Student: The surface this binder covers is mostly helical, with exposed hydrophobic side chains and adjoining loops. It belongs to a DUF5071 domain-containing protein from Planococcaceae.

The target sequence is: MNDRTLNTYIHELHWHLPKETQQEAIDYLIDHAPLNDLGKLFELANKPHWQNCMKVVEAIGYPYNIAAFPKMVELFQDMNWPGAREAVEYFKTLHKHIVVPFIEAGGKQAMKENDDQWLWFLYTVCEQLQLERTHFYAGTIFDELVRIYKRDE

The starting minibinder, with 68 residues, is: MTEEQTELIAGFLASILEILKKDSSRPSPEEKAAVRRVMAKFADDTSGSTESYRSFVDDMKAILAKRQ

Folding the sequences together gives this model.
């Protein structure tokens, strides 16, 4: 798929466009979005598109949608962002051990960027996913989420 | 997670991305059904054993390897 075609359908995901236009774009992207670089749906889009990006990612299904998971974790920077709640609900349908590496990577990135809000929200996502310290490969990442959450509660 | 289980999952994730980089075609209904069966089996196995993780990884890779 070339970037021009991809951009056209991504713009048609905008939530205020006619429902038929949105559905046509969703259906097209389910079948044609590049699986190896699926996070591009979010990168080439803006907040009004992200809920529909999540519909595309969910419909593609695991494991074919795994390239989008880092971008889904980026939505947790603010749980009020469109798509963030959809991403949590989708992760709930997956085995905890499949999801944990992506949460852990998000935590590492948030620490590197000193993004305390992202760390705070990641802790709340862990609670919703019923993730505990023992699920983490690097328990120190979970410990940092707890520290930031307790500091700012 | 044990270190061995973590290595199995990390290697699996890397393998998926490599396969999809080479062949990003959509799965057939048969491939989708096979994936669903492996996912359900893994979800039903609450043992948390390394053998369960290895079985999951091996089965999923076998399904995806048919793309090549």
């Amino acid at each position: 798929m070339n970037d021009r075609t991809l951009n056209t359908y991504i713009h048609e995901l905008h939530w205020h466009l006619p429902k038929e236009t949105q559905q046509e774009a969703i259906d097209y992207l389910i079948d044609h979005a590049p699986l190896n670089d699926l996070g591009k749906l979010f990168e080439l889009a803006n907040k009004p598109h992200w809920q529909n990006c999540m519909k595309v990612v969910e419909a593609i299904g695991y494991p074919y949608n795994i390239a989008a998971f880092p971008k889904m974790v980026e939505l947790f920077q603010d749980m009020n962002w469109p798509g963030a709640r959809e991403a949590v609900e989708y992760f709930k349908t997956l085995h905890k051990h499949i999801v944990v590496p992506f949460i852990e990577a998000g935590g590492k990135q948030a620490m590197k960027e000193n993004d305390d809000q992202w760390l705070w929200f990641l802790y709340t996502v862990c609670e919703q996913l019923q993730l505990e310290r023992t699920h983490f490969y690097a328990g120190t990442i979970f410990d940092e989420l707890v520290r930031i959450y307790k500091r700012d509660e | 997670m044990t270190e061995e289980q973590t290595e199995l999952i990390a290697g699996f994730l890397a393998s998926i991305l490599e396969i999809l980089k080479k062949d990003s075609s959509r799965p057939s209904p048969e491939e989708k059904a096979a994936v669903r069966r492996v996912m359900a089996k893994f979800a039903d196995d609450t043992s948390g054993s390394t053998e369960s993780y290895r079985s999951f990884v091996d089965d999923m890779k076998a399904i995806l390897a048919k793309r090549q």

Tutor: Every structure here comes from a model, and every effect on binding is predicted from those structures, not measured. Each design is compared with the template, the best binder so far, and mutations carry forward only when I say so.

Student: Binder loop residue Pro27 rests against target Tyr64. Imagine changing only that, with p.Pro27Ile. How does affinity compare?

Tutor: Predicted affinity is far lower. No reliable binding arrangement emerges, perhaps because proline's rigid ring holds the loop in shape.

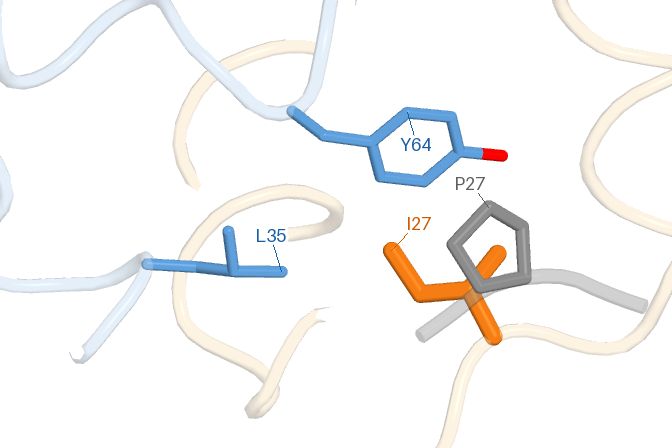
Mutation p.Pro27Ile overlaid on the template's pose near target Leu35 and Tyr64, with the old side chain gray, the new one orange and target residues blue. Dashes in these pictures mark polar contacts in a single prediction; the text follows the consensus of the predictions, so the two can differ.

Student: Phe42, in the binder's second helix, touches target His95. What is p.Phe42Ile likely to do?

Tutor: Next to nothing is predicted. Isoleucine also reaches that histidine, so an aromatic ring seems unnecessary.

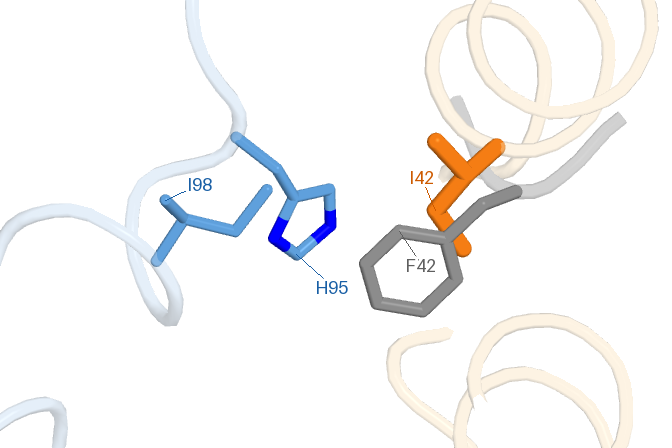
Mutation p.Phe42Ile beside target His95 and Ile98.

Student: In the binder's first helix, Ile9 grazes target His97 and Pro101, while Ile16 sits against target Pro63 and Ile66. Would p.Ile9Val + p.Ile16Ser make binding worse or better?

Tutor: Worse, in the prediction. Valine keeps the light contacts, but serine only brushes target Ile66. Lost hydrophobic packing is a plausible cause, though the two mutations aren't separated.

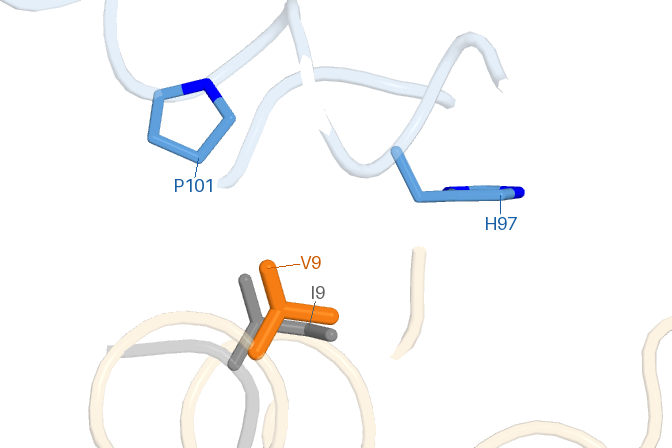
Mutation p.Ile9Val beside target His97 and Pro101.

Student: Binder Met1 touches target His97 and shares a backbone hydrogen bond with target Thr134. How does affinity compare with p.Met1Thr?

Tutor: Computed affinity is comparable. Threonine makes no lasting contact, which suggests the chain's tip contributes little.

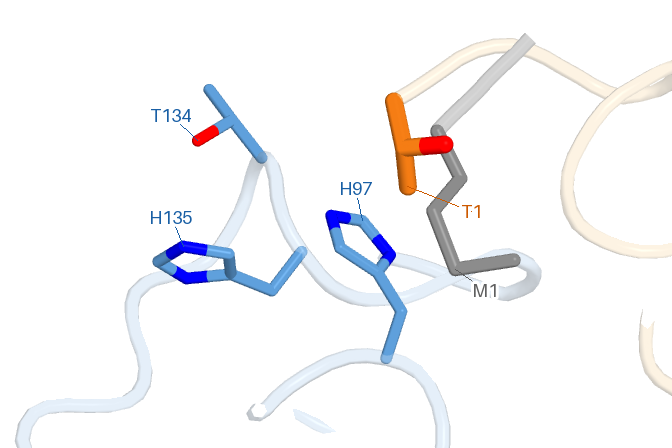
Mutation p.Met1Thr with target His97, Thr134 and His135.

Student: Binder Pro27 and second-helix Glu31 both meet target Tyr64, the glutamate with a hydrogen bond. What should p.Pro27Leu + p.Glu31Tyr do?

Tutor: It is expected to diminish binding greatly. The binder can't be placed with confidence. An altered loop, the missing carboxylate or both could be responsible.

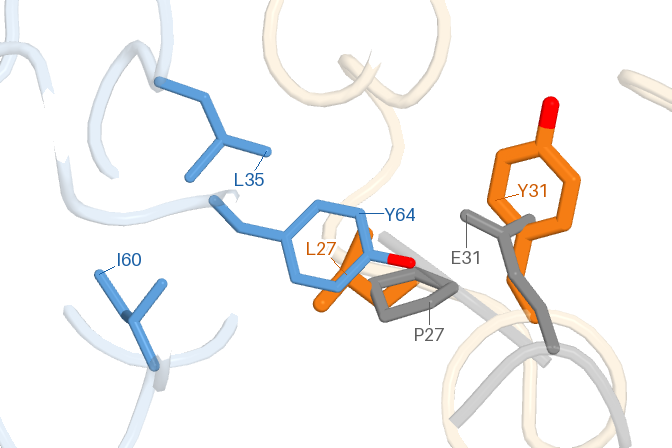
Mutations p.Pro27Leu + p.Glu31Tyr overlaid on the template's pose near target Leu35, Ile60 and Tyr64.

Student: The binder's first-helix Thr6 contacts target Tyr137, and its loop residue Ser24 contacts target Leu35. Hypothetically, is p.Thr6Ala + p.Ser24Gly worse or better?

Tutor: Predicted binding is better, and this becomes the template. Alanine keeps the tyrosine contact, while glycine only skims the leucine. Alanine may favor the helix and glycine ease the turn, but neither earns the credit alone.

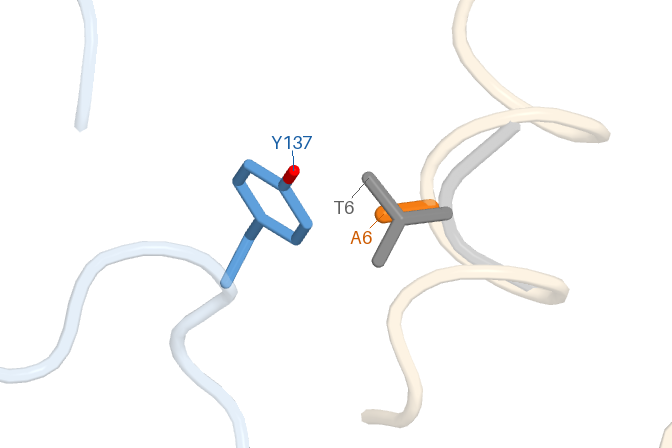
Mutation p.Thr6Ala beside target Tyr137.

Student: Leu64, in the binder's third helix, lies against target Tyr64. Picture p.Leu64Lys. Where does affinity stand?

Tutor: Far below the template's, as modelled. Lysine scarcely reaches target Pro63 and Tyr64, and its charge probably suits this hydrophobic patch poorly.

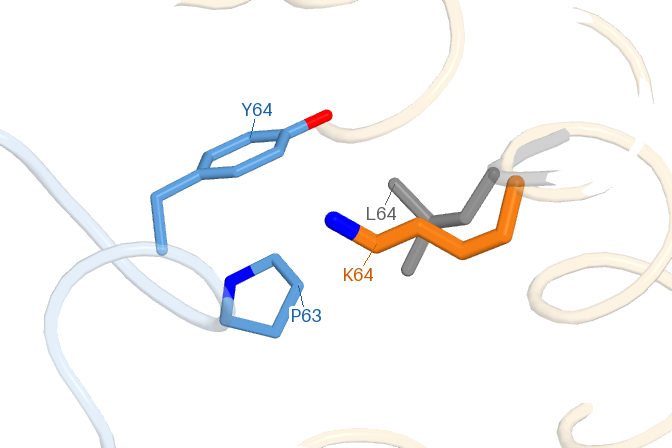
Mutation p.Leu64Lys beside target Pro63 and Tyr64.

Student: Binder Met1 now contacts target His97, Val100, Thr134 and Tyr137. Binder loop residue Arg26 hydrogen-bonds to the target backbone at Leu29, Ile30 and Ala33. What's the likely effect of p.Met1Ile + p.Arg26Ser?

Tutor: Weaker predicted binding. Isoleucine keeps most of methionine's contacts, but serine trades arginine's network for a bond to the backbone of target Asp31. Since position 1 tolerates threonine, losing arginine is the likelier cause.

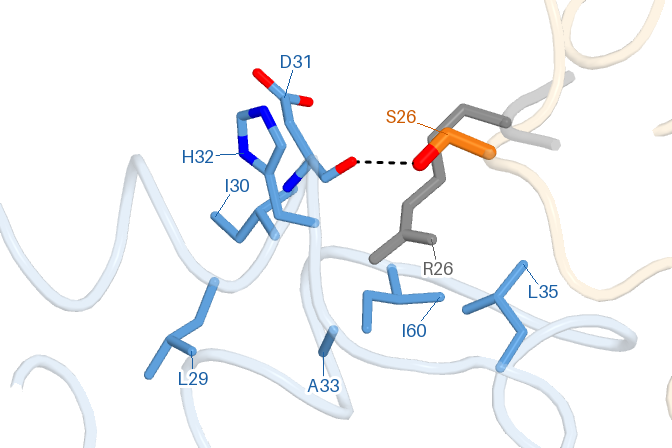
Mutation p.Arg26Ser near target Leu29, Ile30, Asp31 and Ala33.

Student: Binder Ile16 touches target Ile66, and binder Glu31 bonds to target Tyr64. Would p.Ile16Glu + p.Glu31Arg hurt or help?

Tutor: It is predicted to hurt badly. The complex has no dependable arrangement. Burying a charge at 16 and reversing one at 31 could both be costly.

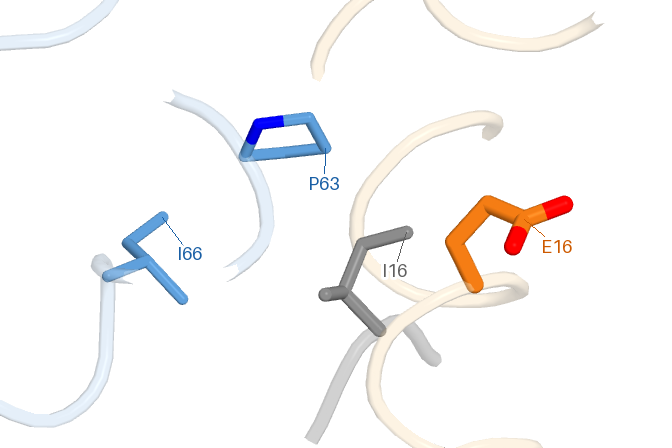
Mutation p.Ile16Glu with target Pro63 and Ile66.

Student: Suppose only that hydrogen-bonding glutamate changes, through p.Glu31Met. How does affinity compare?

Tutor: Computed affinity is lower. Methionine hardly meets target Tyr64 and loses the hydrogen bond, suggesting that the tyrosine's hydroxyl benefits from a polar partner.

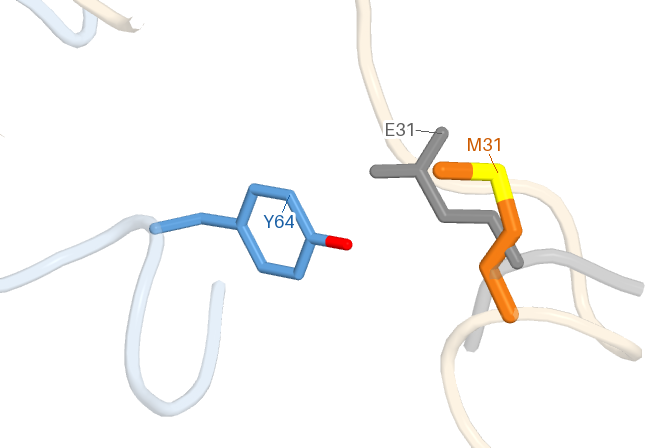
Mutation p.Glu31Met beside target Tyr64.

Student: The binder's second-helix Val35 meets target Pro63, and its third-helix Phe56 meets target Ile98. What might p.Val35Tyr + p.Phe56Glu do?

Tutor: Sharply diminish predicted binding. The binder's placement is uncertain. Tyrosine might crowd the interface, or glutamate might disrupt hydrophobic packing.

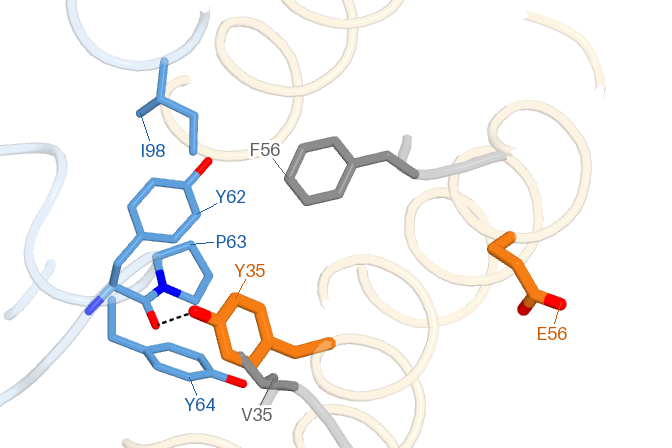
Mutations p.Val35Tyr + p.Phe56Glu with target Tyr62, Pro63, Tyr64 and Ile98.

Student: Besides bonding to the target backbone, binder Arg26 lies along target Asp31, His32 and Leu35. Is p.Arg26Glu worse or better?

Tutor: Far worse, by prediction. Glutamate can't donate those hydrogen bonds, and it sits near target Asp31, where like charges probably repel.

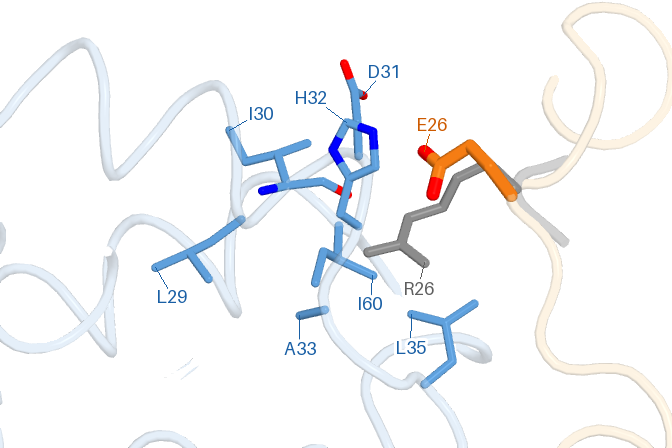
Mutation p.Arg26Glu near target Leu29, Ile30, Asp31 and Ala33.

Student: Return to binder Ile16, against target Ile66, and imagine p.Ile16Phe. What happens to affinity?

Tutor: Modelled affinity is much lower. The ring reaches target Pro63, Tyr64 and Ile66, but binder Leu20 and Val35 lose their contacts with that patch. Its bulk seems to displace its neighbors.

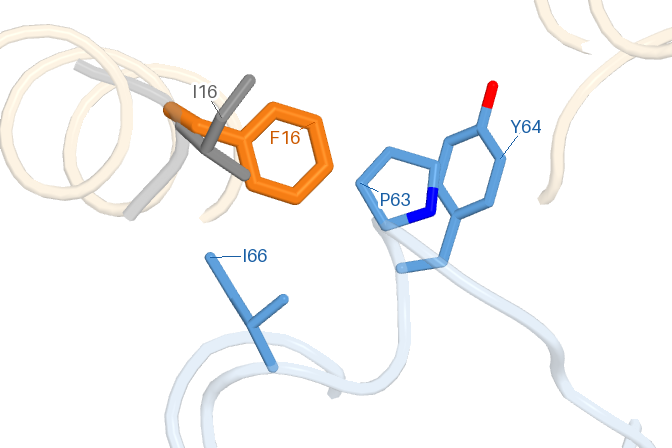
Mutation p.Ile16Phe beside target Pro63, Tyr64 and Ile66.

Student: And what is p.Ile16Val likely to do at that same contact?

Tutor: Enhance predicted binding, so valine joins the template. It still touches target Ile66, and the contacts don't explain the gain. A smaller hydrophobic side chain may simply fit more easily.

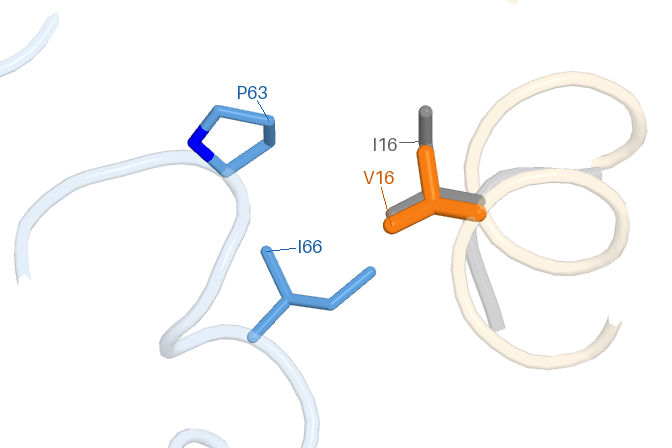
Mutation p.Ile16Val beside target Pro63 and Ile66.

Student: Binder Ala6 rests on target Tyr137. Would p.Ala6Tyr bind worse or better?

Tutor: Neither, according to the prediction. Tyrosine keeps that contact and adds target Pro101, so there seems to be room here but little reward for filling it.

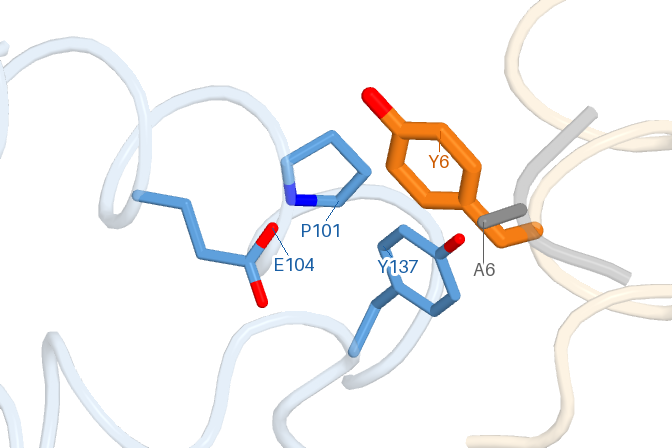
Mutation p.Ala6Tyr near target Pro101, Glu104 and Tyr137.

Student: Leu13, in the binder's first helix, nestles against target Ile66 and Phe102. How does a version with p.Leu13His compare?

Tutor: Its predicted affinity is higher, and it becomes the template. Histidine retains both contacts, and also lies against target Tyr62 and hydrogen-bonds to it. Adding a polar bond without sacrificing packing probably explains the gain.

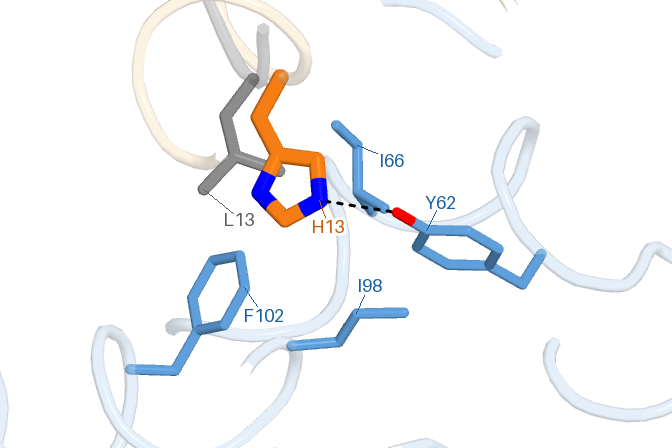
Mutation p.Leu13His among target Tyr62, Ile66, Ile98 and Phe102.

Student: Tyr53, in the binder's third helix, touches and hydrogen-bonds to target His97. What should I expect from p.Tyr53Leu?

Tutor: Little change in computed binding. Leucine loses the bond and only grazes that histidine. The bond may be worth little, or new contacts from binder Ile9 and His13 to target Ile98 may compensate.

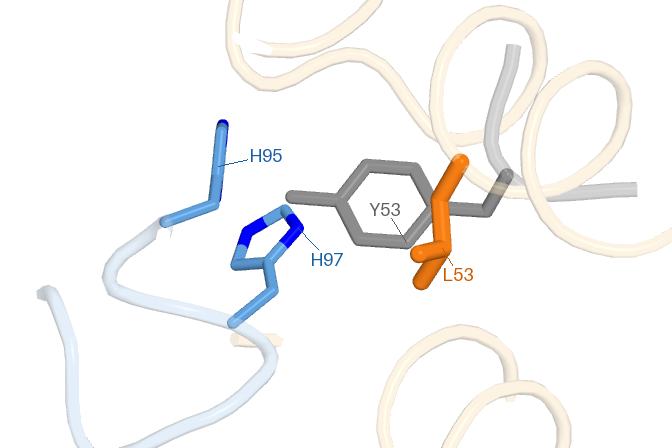
Mutation p.Tyr53Leu beside target His95 and His97.

Student: Glu3, early in the binder's first helix, leans on target Tyr137. Hypothetically, is p.Glu3Ala worse or better?

Tutor: Neither, as predicted. Alanine preserves the contact, so the charge appears dispensable.

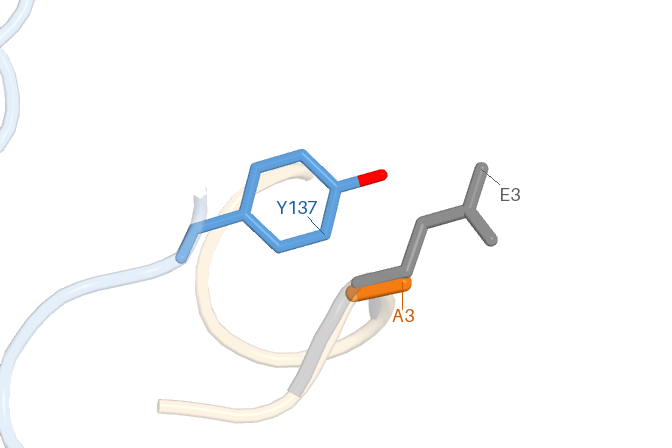
Mutation p.Glu3Ala beside target Tyr137.

Student: Which design ranks highest overall?

Tutor: The one carrying p.Thr6Ala + p.Leu13His + p.Ile16Val + p.Ser24Gly. It is predicted to bind far better than the start, with a confidently modelled interface.

Its sequence is: MTEEQAELIAGFHASVLEILKKDGSRPSPEEKAAVRRVMAKFADDTSGSTESYRSFVDDMKAILAKRQ

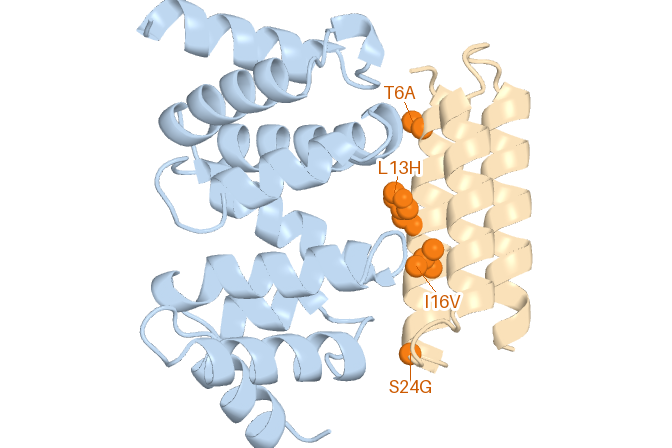
The whole final complex, with the target pale blue, the binder pale orange and side chains that differ from the start as orange spheres.

Student: So what does this target want from a binder?

Tutor: The predictions favor a close fit around target Tyr62, Pro63, Tyr64 and Ile66. On the binder, that means compact, hydrophobic valine at 16, leucine at 64 and proline at 27, with His13 and Glu31 hydrogen-bonding to the two tyrosines. They also favor binder Arg26 against the target backbone around Ile30, and binder Ala6 and Gly24 as a pair.

Binder positions 1, 3, 6, 42 and 53 look more forgiving. The predictions argue against bulk at 16, an acid at 26, methionine at 31, lysine at 64 and replacing Pro27. Paired mutations also caution, less conclusively, against a polar residue at 16, tyrosine at 35 and an acid at 56.